Engineer: The target is an AlpA family phage regulatory protein from Enterobacteriaceae: MTLKTYPITGHARPRATADFLQISTVTLWRWEKNNPEFPKSIRISKRVSVYDAQEIRQWVKAQSAGLEEVV

The starting antibody Fv, numbered sequentially along each chain, is: VH: QVQLVQSGAEVKKPGSSVKVSCKASGGSISNYLIHWVRQAPGQGLEWMGEINSFLRMDDYNQRFKGRVTITADESTSTAYMELSSLRSEDTAVYYCAREQGIEDSYVILIWGQGTLVTVSS VL: DIVMTQTPLSLSVTPGQPASISCRSSQSLEDIEGDTHLHWYLQKPGQSPQLLIYEVSNRLSGVPDRFSGSGSGTDFTLKISRVEAEDVGVYYCMQETPSGITFGQGTKLEIK

The predicted pose of the binder on its target:
Amino acid sequence: MTLKTYPITGHARPRATADFLQISTVTLWRWEKNNPEFPKSIRISKRVSVYDAQEIRQWVKAQSAGLEEVV
Amino acid sequence: QVQLVQSGAEVKKPGSSVKVSCKASGGSISNYLIHWVRQAPGQGLEWMGEINSFLRMDDYNQRFKGRVTITADESTSTAYMELSSLRSEDTAVYYCAREQGIEDSYVILIWGQGTLVTVSS
Amino acid sequence: DIVMTQTPLSLSVTPGQPASISCRSSQSLEDIEGDTHLHWYLQKPGQSPQLLIYEVSNRLSGVPDRFSGSGSGTDFTLKISRVEAEDVGVYYCMQETPSGITFGQGTKLEIK
């Protein structure tokens, strides 16, 4: 577990997003490329992309919902 | 210290399927990428695919698409790889492997002992 | 597919002498963040692969400092400054890109 806090809202760089998901940056991009439901990165300049942190968090919640919703 | 313990060797006929298991002990498979890699006799390593069972994400080497299915059971900490429509070329040792966080990187670190699958007519 | 080409495919080395293994990719392995997802594994006889070097040059804890990795772009090198008997096995480079994972063909290291 990283001690760094992933944003609740706003944008995060690919490395911060990958760390939050506990994957490599290359796995992050593979998931985005191959999975339509995975949040899309946003290109903000020619060489810089970011993720919407709220979208990432909501996606994680949706993907783990079966584990979190057990009563 | 986590260990990945795989199921035993199998002998299969062409056209059949095989399902290899990979159980984590001393650790977990939940929210870790588990990979499957095979090695034909005297040959190199070939990546087959990956799964994260907590996030319900999988991905496959396109070379095997349609023939390989990777699944996991979190309650038993066990991952599975099933390969269908077996051919003699599928004779290989099949490894499971788990990624591990190292510094600010994630990389394949922990390997199972391998499972020999022999496909012969 | 990204092709990983290792040279040589076989090495026979006198103990105490250096060894060098080259790995060349068909495309640059540098990602947009400037990271390079190139790793080196050793498979000792009868064993599963084990990680030696991750992301080009980072030595895994417990790996002897006689092992070093270098390179960038498409050309990478694993060096062993003084080969020991325990270094025998097959060395693989491995790349990760969005299209997947590919290993080099392997370089078999033997003691002469």

Analyst: The structures and binding effects, however plausible, are computed rather than measured.

Engineer: Does heavy F54D reduce the binder's affinity for the target?

Analyst: Yes, it is predicted to reduce it. Heavy F54, in CDR-H2, rests against the target's S64 and L67. The variant has no reliable pose, but a short, charged aspartate probably suits that leucine less than an aromatic ring does.

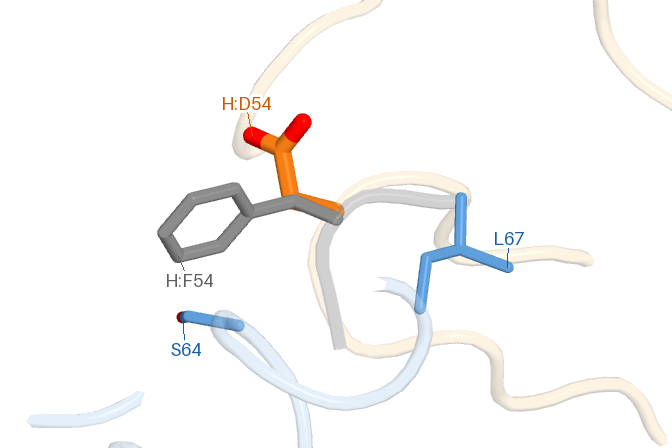
Heavy F54D is shown with the old side chain gray, the new one orange and target S64 and L67 blue. In every panel, a dashed line is a polar contact in that particular model; the text goes by what most predictions agree on, which may be fewer bonds.

Engineer: Is binding worse or better with heavy L55I?

Analyst: Worse, by prediction. This CDR-H2 leucine nestles against target W31, W59 and V60, and its backbone hydrogen-bonds to Q63. Isoleucine's placement is uncertain. It is similarly hydrophobic but branches nearer the backbone, so shape may be the problem.

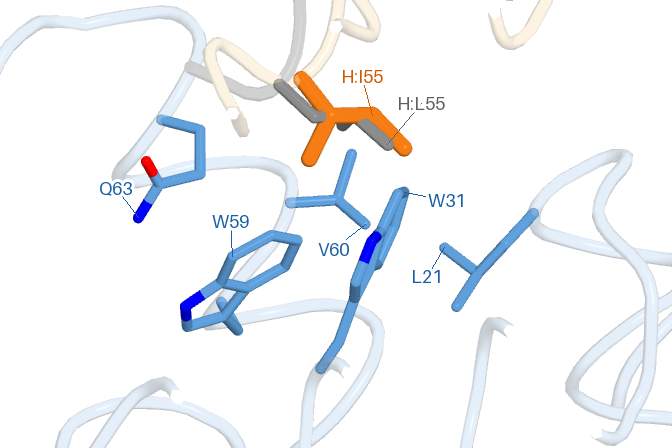
Heavy L55I is shown with target L21, W31, W59, V60 and Q63.

Engineer: Explain what heavy M57L does to binding.

Analyst: It is expected to impair it. Heavy M57, also in CDR-H2, lies against target W31, N35 and W59. No dependable pose emerges for leucine, whose forked end may fit poorly where flexible methionine sits.

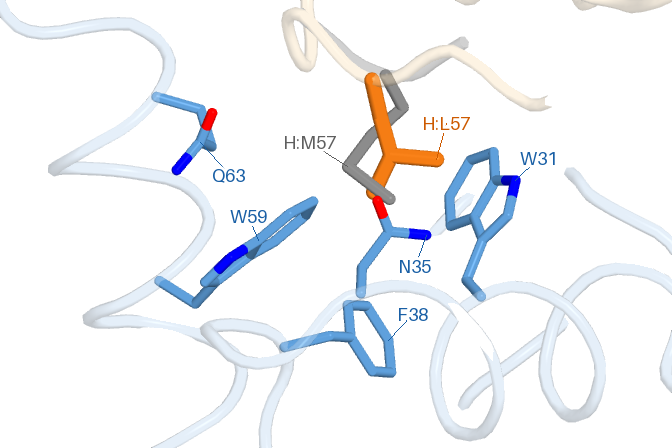
Heavy M57L appears among target W31, N35, F38, W59 and Q63.

Engineer: Is light P98E harmful or helpful to the complex?

Analyst: Neither; it is modelled as roughly neutral, so the start remains the incumbent. This CDR-L3 proline touches target W29, while glutamate also reaches R30 and K33. It forms no salt bridge with those basic residues, which may be why the wider contact brings no gain.

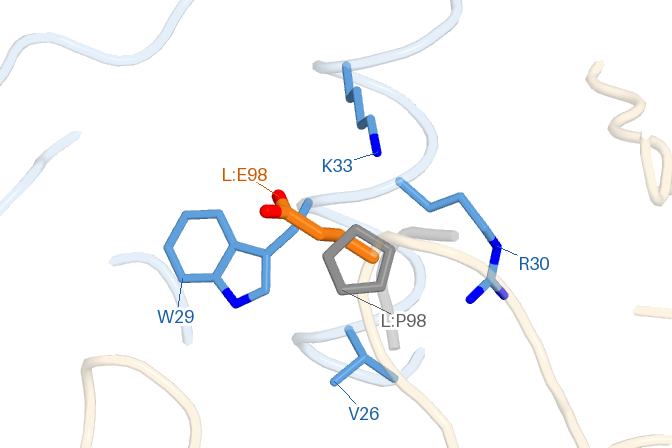
Light P98E is drawn beside target V26, W29, R30 and K33.

Engineer: Does light E96N reduce affinity?

Analyst: No, it raises predicted affinity, and this variant becomes the incumbent. Both side chains meet target V26 from CDR-L3, but asparagine adds a hydrogen bond to target R30. That well-placed amide may outweigh the losses elsewhere: heavy D59's salt bridge with R30 and light D31's hydrogen bond to target T25.

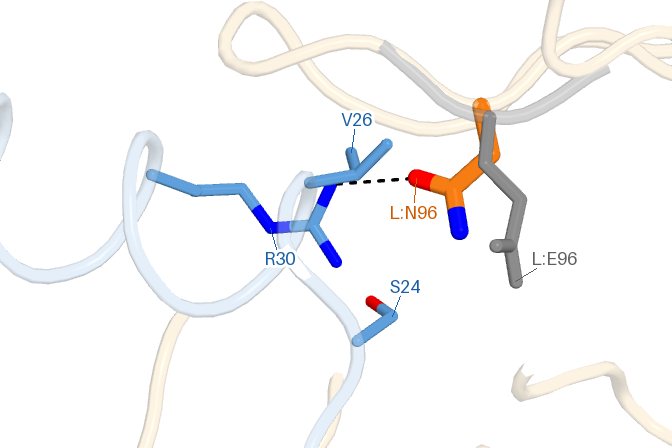
Light E96N is shown with target S24, V26 and R30.

Engineer: Is binding worse or better with heavy Y106Q?

Analyst: Predicted binding is worse. In CDR-H3, glutamine lies along target Q22, I23 and S24, as tyrosine does. Light D31 regains its bond to target T25, while light I32 loses contact with target R47. These contacts don't clearly explain the drop, though the broad ring may cover this stretch better.

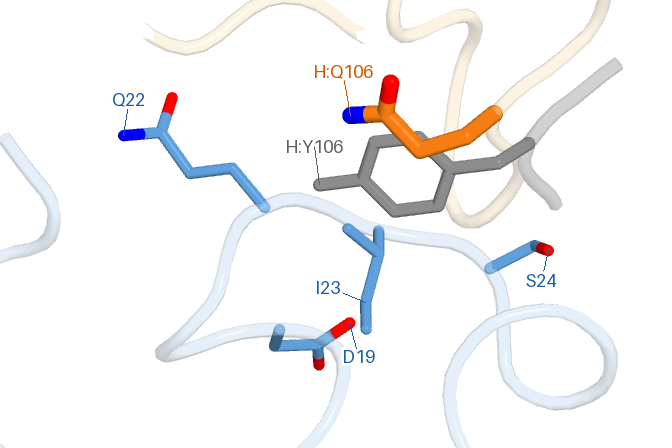
Heavy Y106Q appears beside target D19, Q22, I23 and S24.

Engineer: What does heavy M57F do to binding?

Analyst: It severely impairs modelled binding. Methionine's fit against target W31, N35 and W59 gives way to an uncertain pose. A rigid ring may be too bulky beside those tryptophans, even though it is hydrophobic.

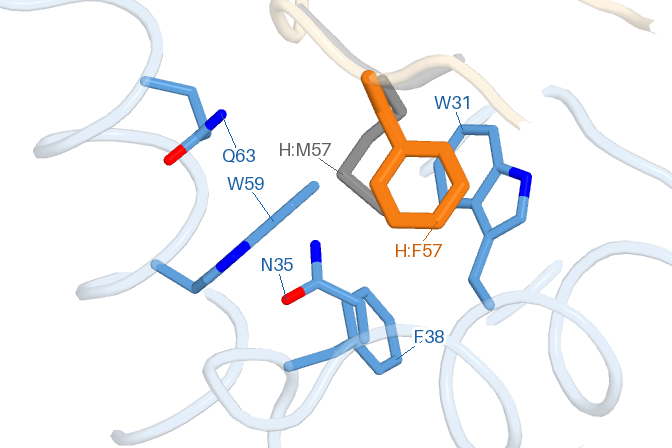
Heavy M57F is drawn with target W31, N35, F38, W59 and Q63.

Engineer: Is heavy Y106N harmful or helpful?

Analyst: Very harmful, the prediction says. Tyrosine covers target Q22, I23 and S24, whereas the asparagine variant cannot be placed reliably. Asparagine lacks the ring and is shorter than glutamine, so the larger loss suggests that reach and surface area matter here.

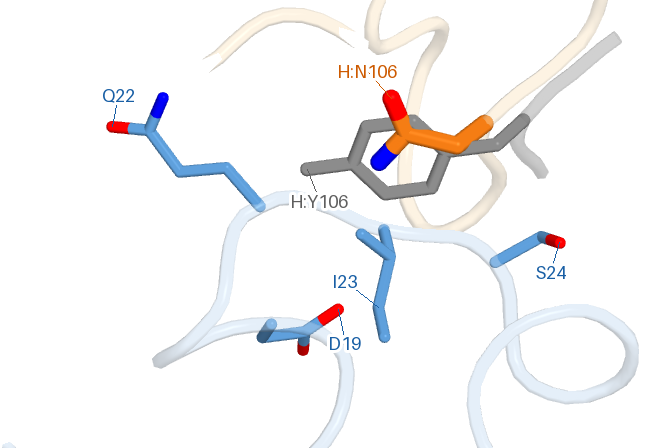
Heavy Y106N is shown with target D19, Q22, I23 and S24.

Engineer: Does heavy L33Y lower affinity?

Analyst: Yes, computed affinity falls sharply. Heavy L33, in CDR-H1, sits against target T27. Tyrosine may overcrowd that spot, although there is no trustworthy pose to confirm it.

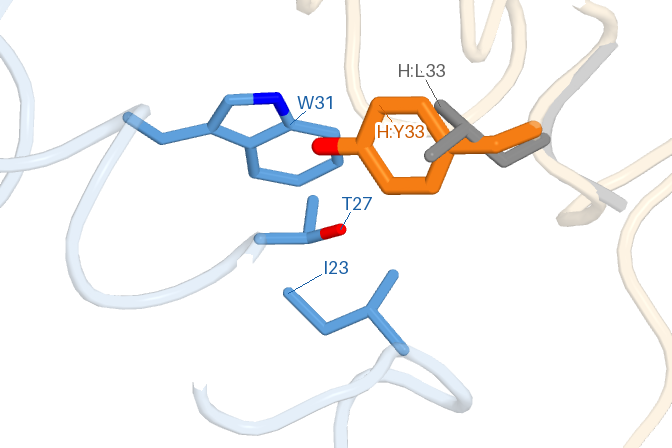
Heavy L33Y is laid onto the earlier design's pose, with target I23, T27 and W31.

Engineer: With light E96N now in place, is binding worse or better with light P98E?

Analyst: Neither; it is predicted to be about unchanged. Proline and glutamate both contact target W29 and R30 here. Light I32 loses target R47 and light N96 loses target V26, with no evident net cost. The incumbent keeps proline.

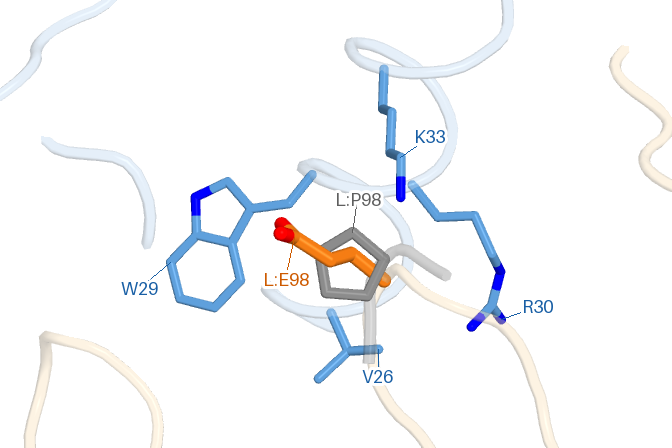
Light P98E appears with target V26, W29, R30 and K33.

Engineer: Explain what heavy M57I does to binding.

Analyst: It leaves expected binding essentially unchanged, and methionine stays. Isoleucine preserves the contacts with target W31, N35 and W59. Since leucine and phenylalanine both fare worse, the site seems to select among hydrophobic side chains by their exact shape.

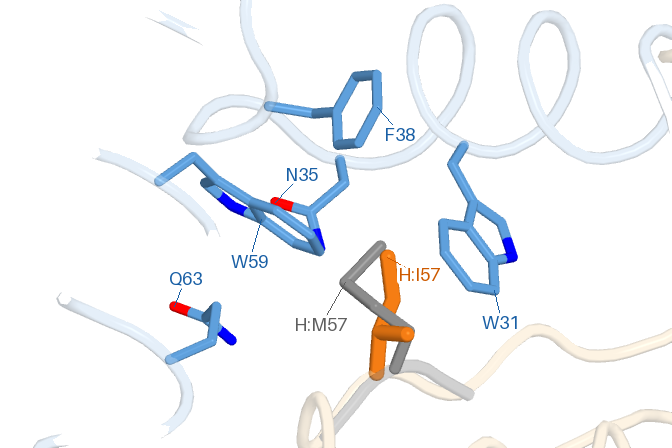
Heavy M57I is shown among target W31, N35, F38, W59 and Q63.

Engineer: Is light G34Q harmful or helpful to the complex?

Analyst: Roughly neutral in the prediction, and it is not kept. This CDR-L1 position only grazes target R47, whether as glycine or glutamine. A hydrogen bond appears elsewhere, between heavy N31 and target Q22, without apparent benefit.

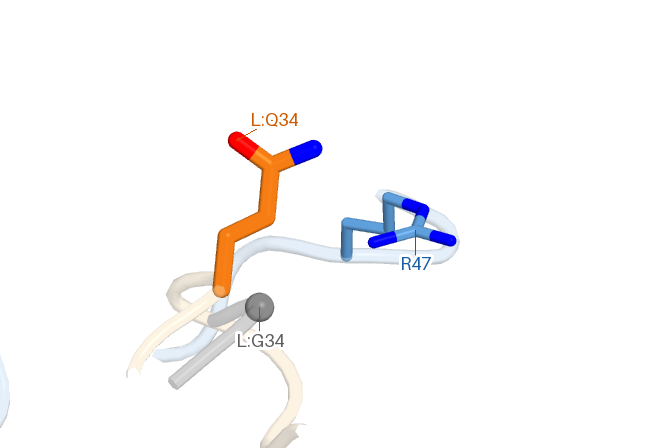
Light G34Q is drawn beside target R47.

Engineer: Does heavy L55V reduce affinity?

Analyst: Yes, the predicted loss is large. In the incumbent, leucine contacts target L21, W31 and W59, with its backbone bonded to Q63. The valine variant's pose is unresolved. Valine branches early like isoleucine and is shorter still, so it probably cannot fill this hydrophobic patch.

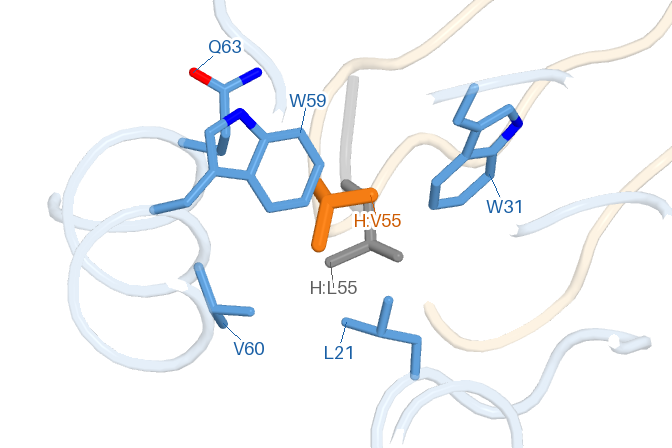
Heavy L55V appears with target L21, W31, W59, V60 and Q63.

Engineer: Is binding worse or better with heavy S53E?

Analyst: Neither, as modelled, so serine stays. This CDR-H2 serine has no consistent target contact, and glutamate merely brushes target L67. Heavy R56 gains a hydrogen bond to the backbone of target G66, which seems to add little.

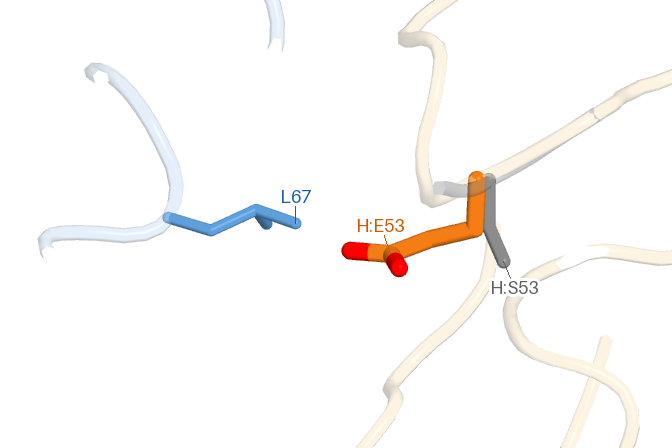
Heavy S53E is shown beside target L67.

Engineer: What does heavy N52K do to binding?

Analyst: It enhances predicted binding and joins light E96N in the incumbent. Asparagine at this CDR-H2 position leans on target W31. Lysine keeps that contact and hydrogen-bonds to the backbone of target L21 and Q22, while heavy N31 gains a bond to Q22. Lysine's long carbon chain plausibly lets it pass the tryptophan and bring its amine to backbone carbonyls beyond asparagine's reach.

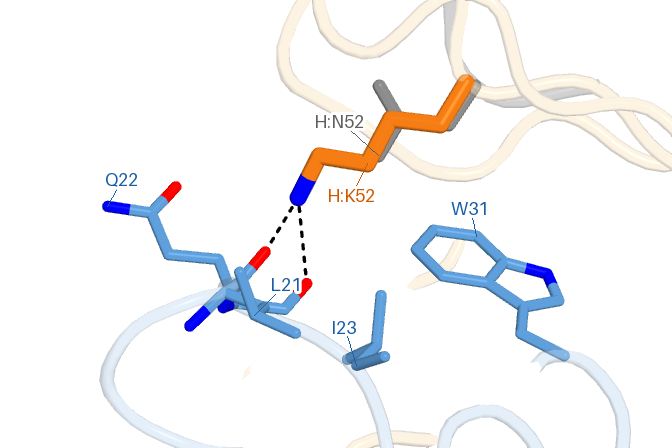
Heavy N52K is drawn with target L21, Q22, I23 and W31.

Engineer: Is heavy G101K harmful or helpful?

Analyst: Helpful, by prediction, and it is carried into the incumbent. Glycine at this CDR-H3 position makes no lasting target contact, and lysine only just reaches target D19. Heavy D59 meanwhile loses its contact with target R30. Attraction between the lysine and D19 could contribute, but so faint a contact doesn't establish the cause.

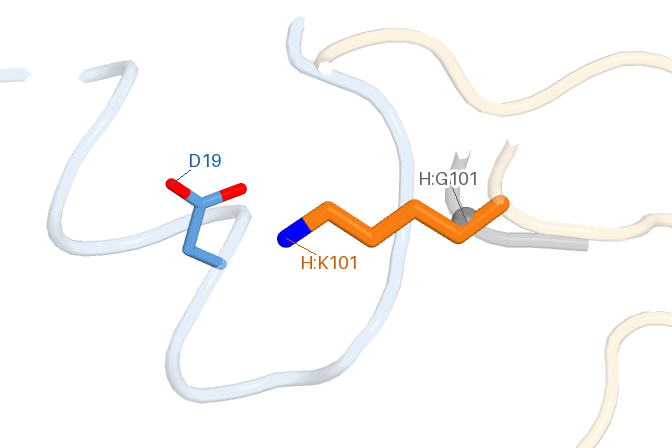
Heavy G101K appears beside target D19.

Engineer: Does heavy S53R reduce affinity?

Analyst: No, computed affinity stays about level, and the incumbent stands. Serine now skims target L67, whereas arginine lies against it and hydrogen-bonds to the backbone of target E68. Heavy L55 also gains contact with target L21, and heavy K101 forms a salt bridge with target D19. The extra contacts bring no net gain, perhaps because ordering a flexible arginine has its own cost.

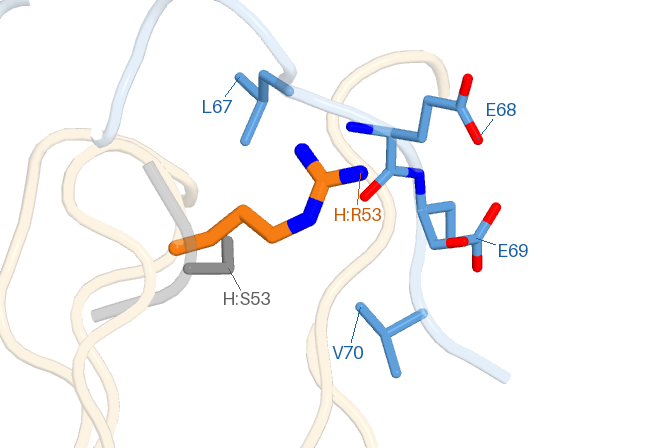
Heavy S53R is shown with target L67, E68, E69 and V70.

Engineer: Is binding worse or better with light S99T?

Analyst: Neither; expected binding is much the same, and the edit is not kept. In CDR-L3, serine scarcely reaches target K33 and threonine holds no stable contact, so there is probably little to lose.

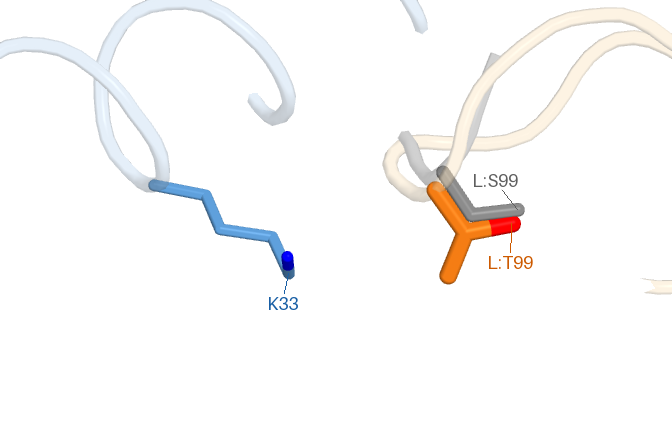
Light S99T is drawn beside target K33.

Engineer: Which design is best overall?

Analyst: The one carrying light E96N + heavy N52K + heavy G101K. It is predicted to bind far better than the start, with a confidently modelled interface. Its sequence is: VH: QVQLVQSGAEVKKPGSSVKVSCKASGGSISNYLIHWVRQAPGQGLEWMGEIKSFLRMDDYNQRFKGRVTITADESTSTAYMELSSLRSEDTAVYYCAREQKIEDSYVILIWGQGTLVTVSS VL: DIVMTQTPLSLSVTPGQPASISCRSSQSLEDIEGDTHLHWYLQKPGQSPQLLIYEVSNRLSGVPDRFSGSGSGTDFTLKISRVEAEDVGVYYCMQNTPSGITFGQGTKLEIK

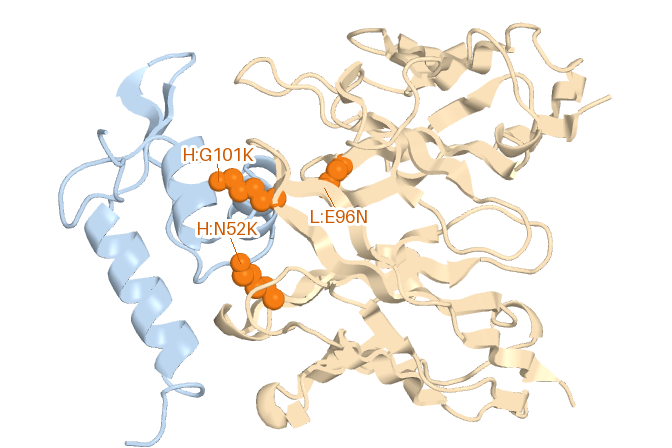
The whole final complex is shown with the target pale blue, the binder pale orange and the side chains that differ from the start as orange spheres.

Engineer: What does this target want from a binder?

Analyst: The predictions favor closely fitted hydrophobic side chains against target W31 and W59: leucine at heavy 55, and methionine or isoleucine at heavy 57. They also favor leucine at heavy 33 against target T27, and aromatic rings at heavy 54, over target S64 and L67, and heavy 106, along target Q22 to S24.

Among polar groups, they favor lysine at heavy 52, reaching the backbone of target L21 and Q22, lysine at heavy 101, near target D19, and asparagine at light 96, bonded to target R30. The best design also holds R30 through a salt bridge from heavy E50 and a backbone hydrogen bond from light T97, and pairs light D35 with target R15, though no variant tests those positions.

The predictions argue against early branching at heavy 55, leucine or phenylalanine at heavy 57, a bulky tyrosine at heavy 33, and trading the rings at heavy 54 or 106 for smaller polar groups. The edits at heavy 53 and light 34, 98 and 99 make little predicted difference, even when they add contacts.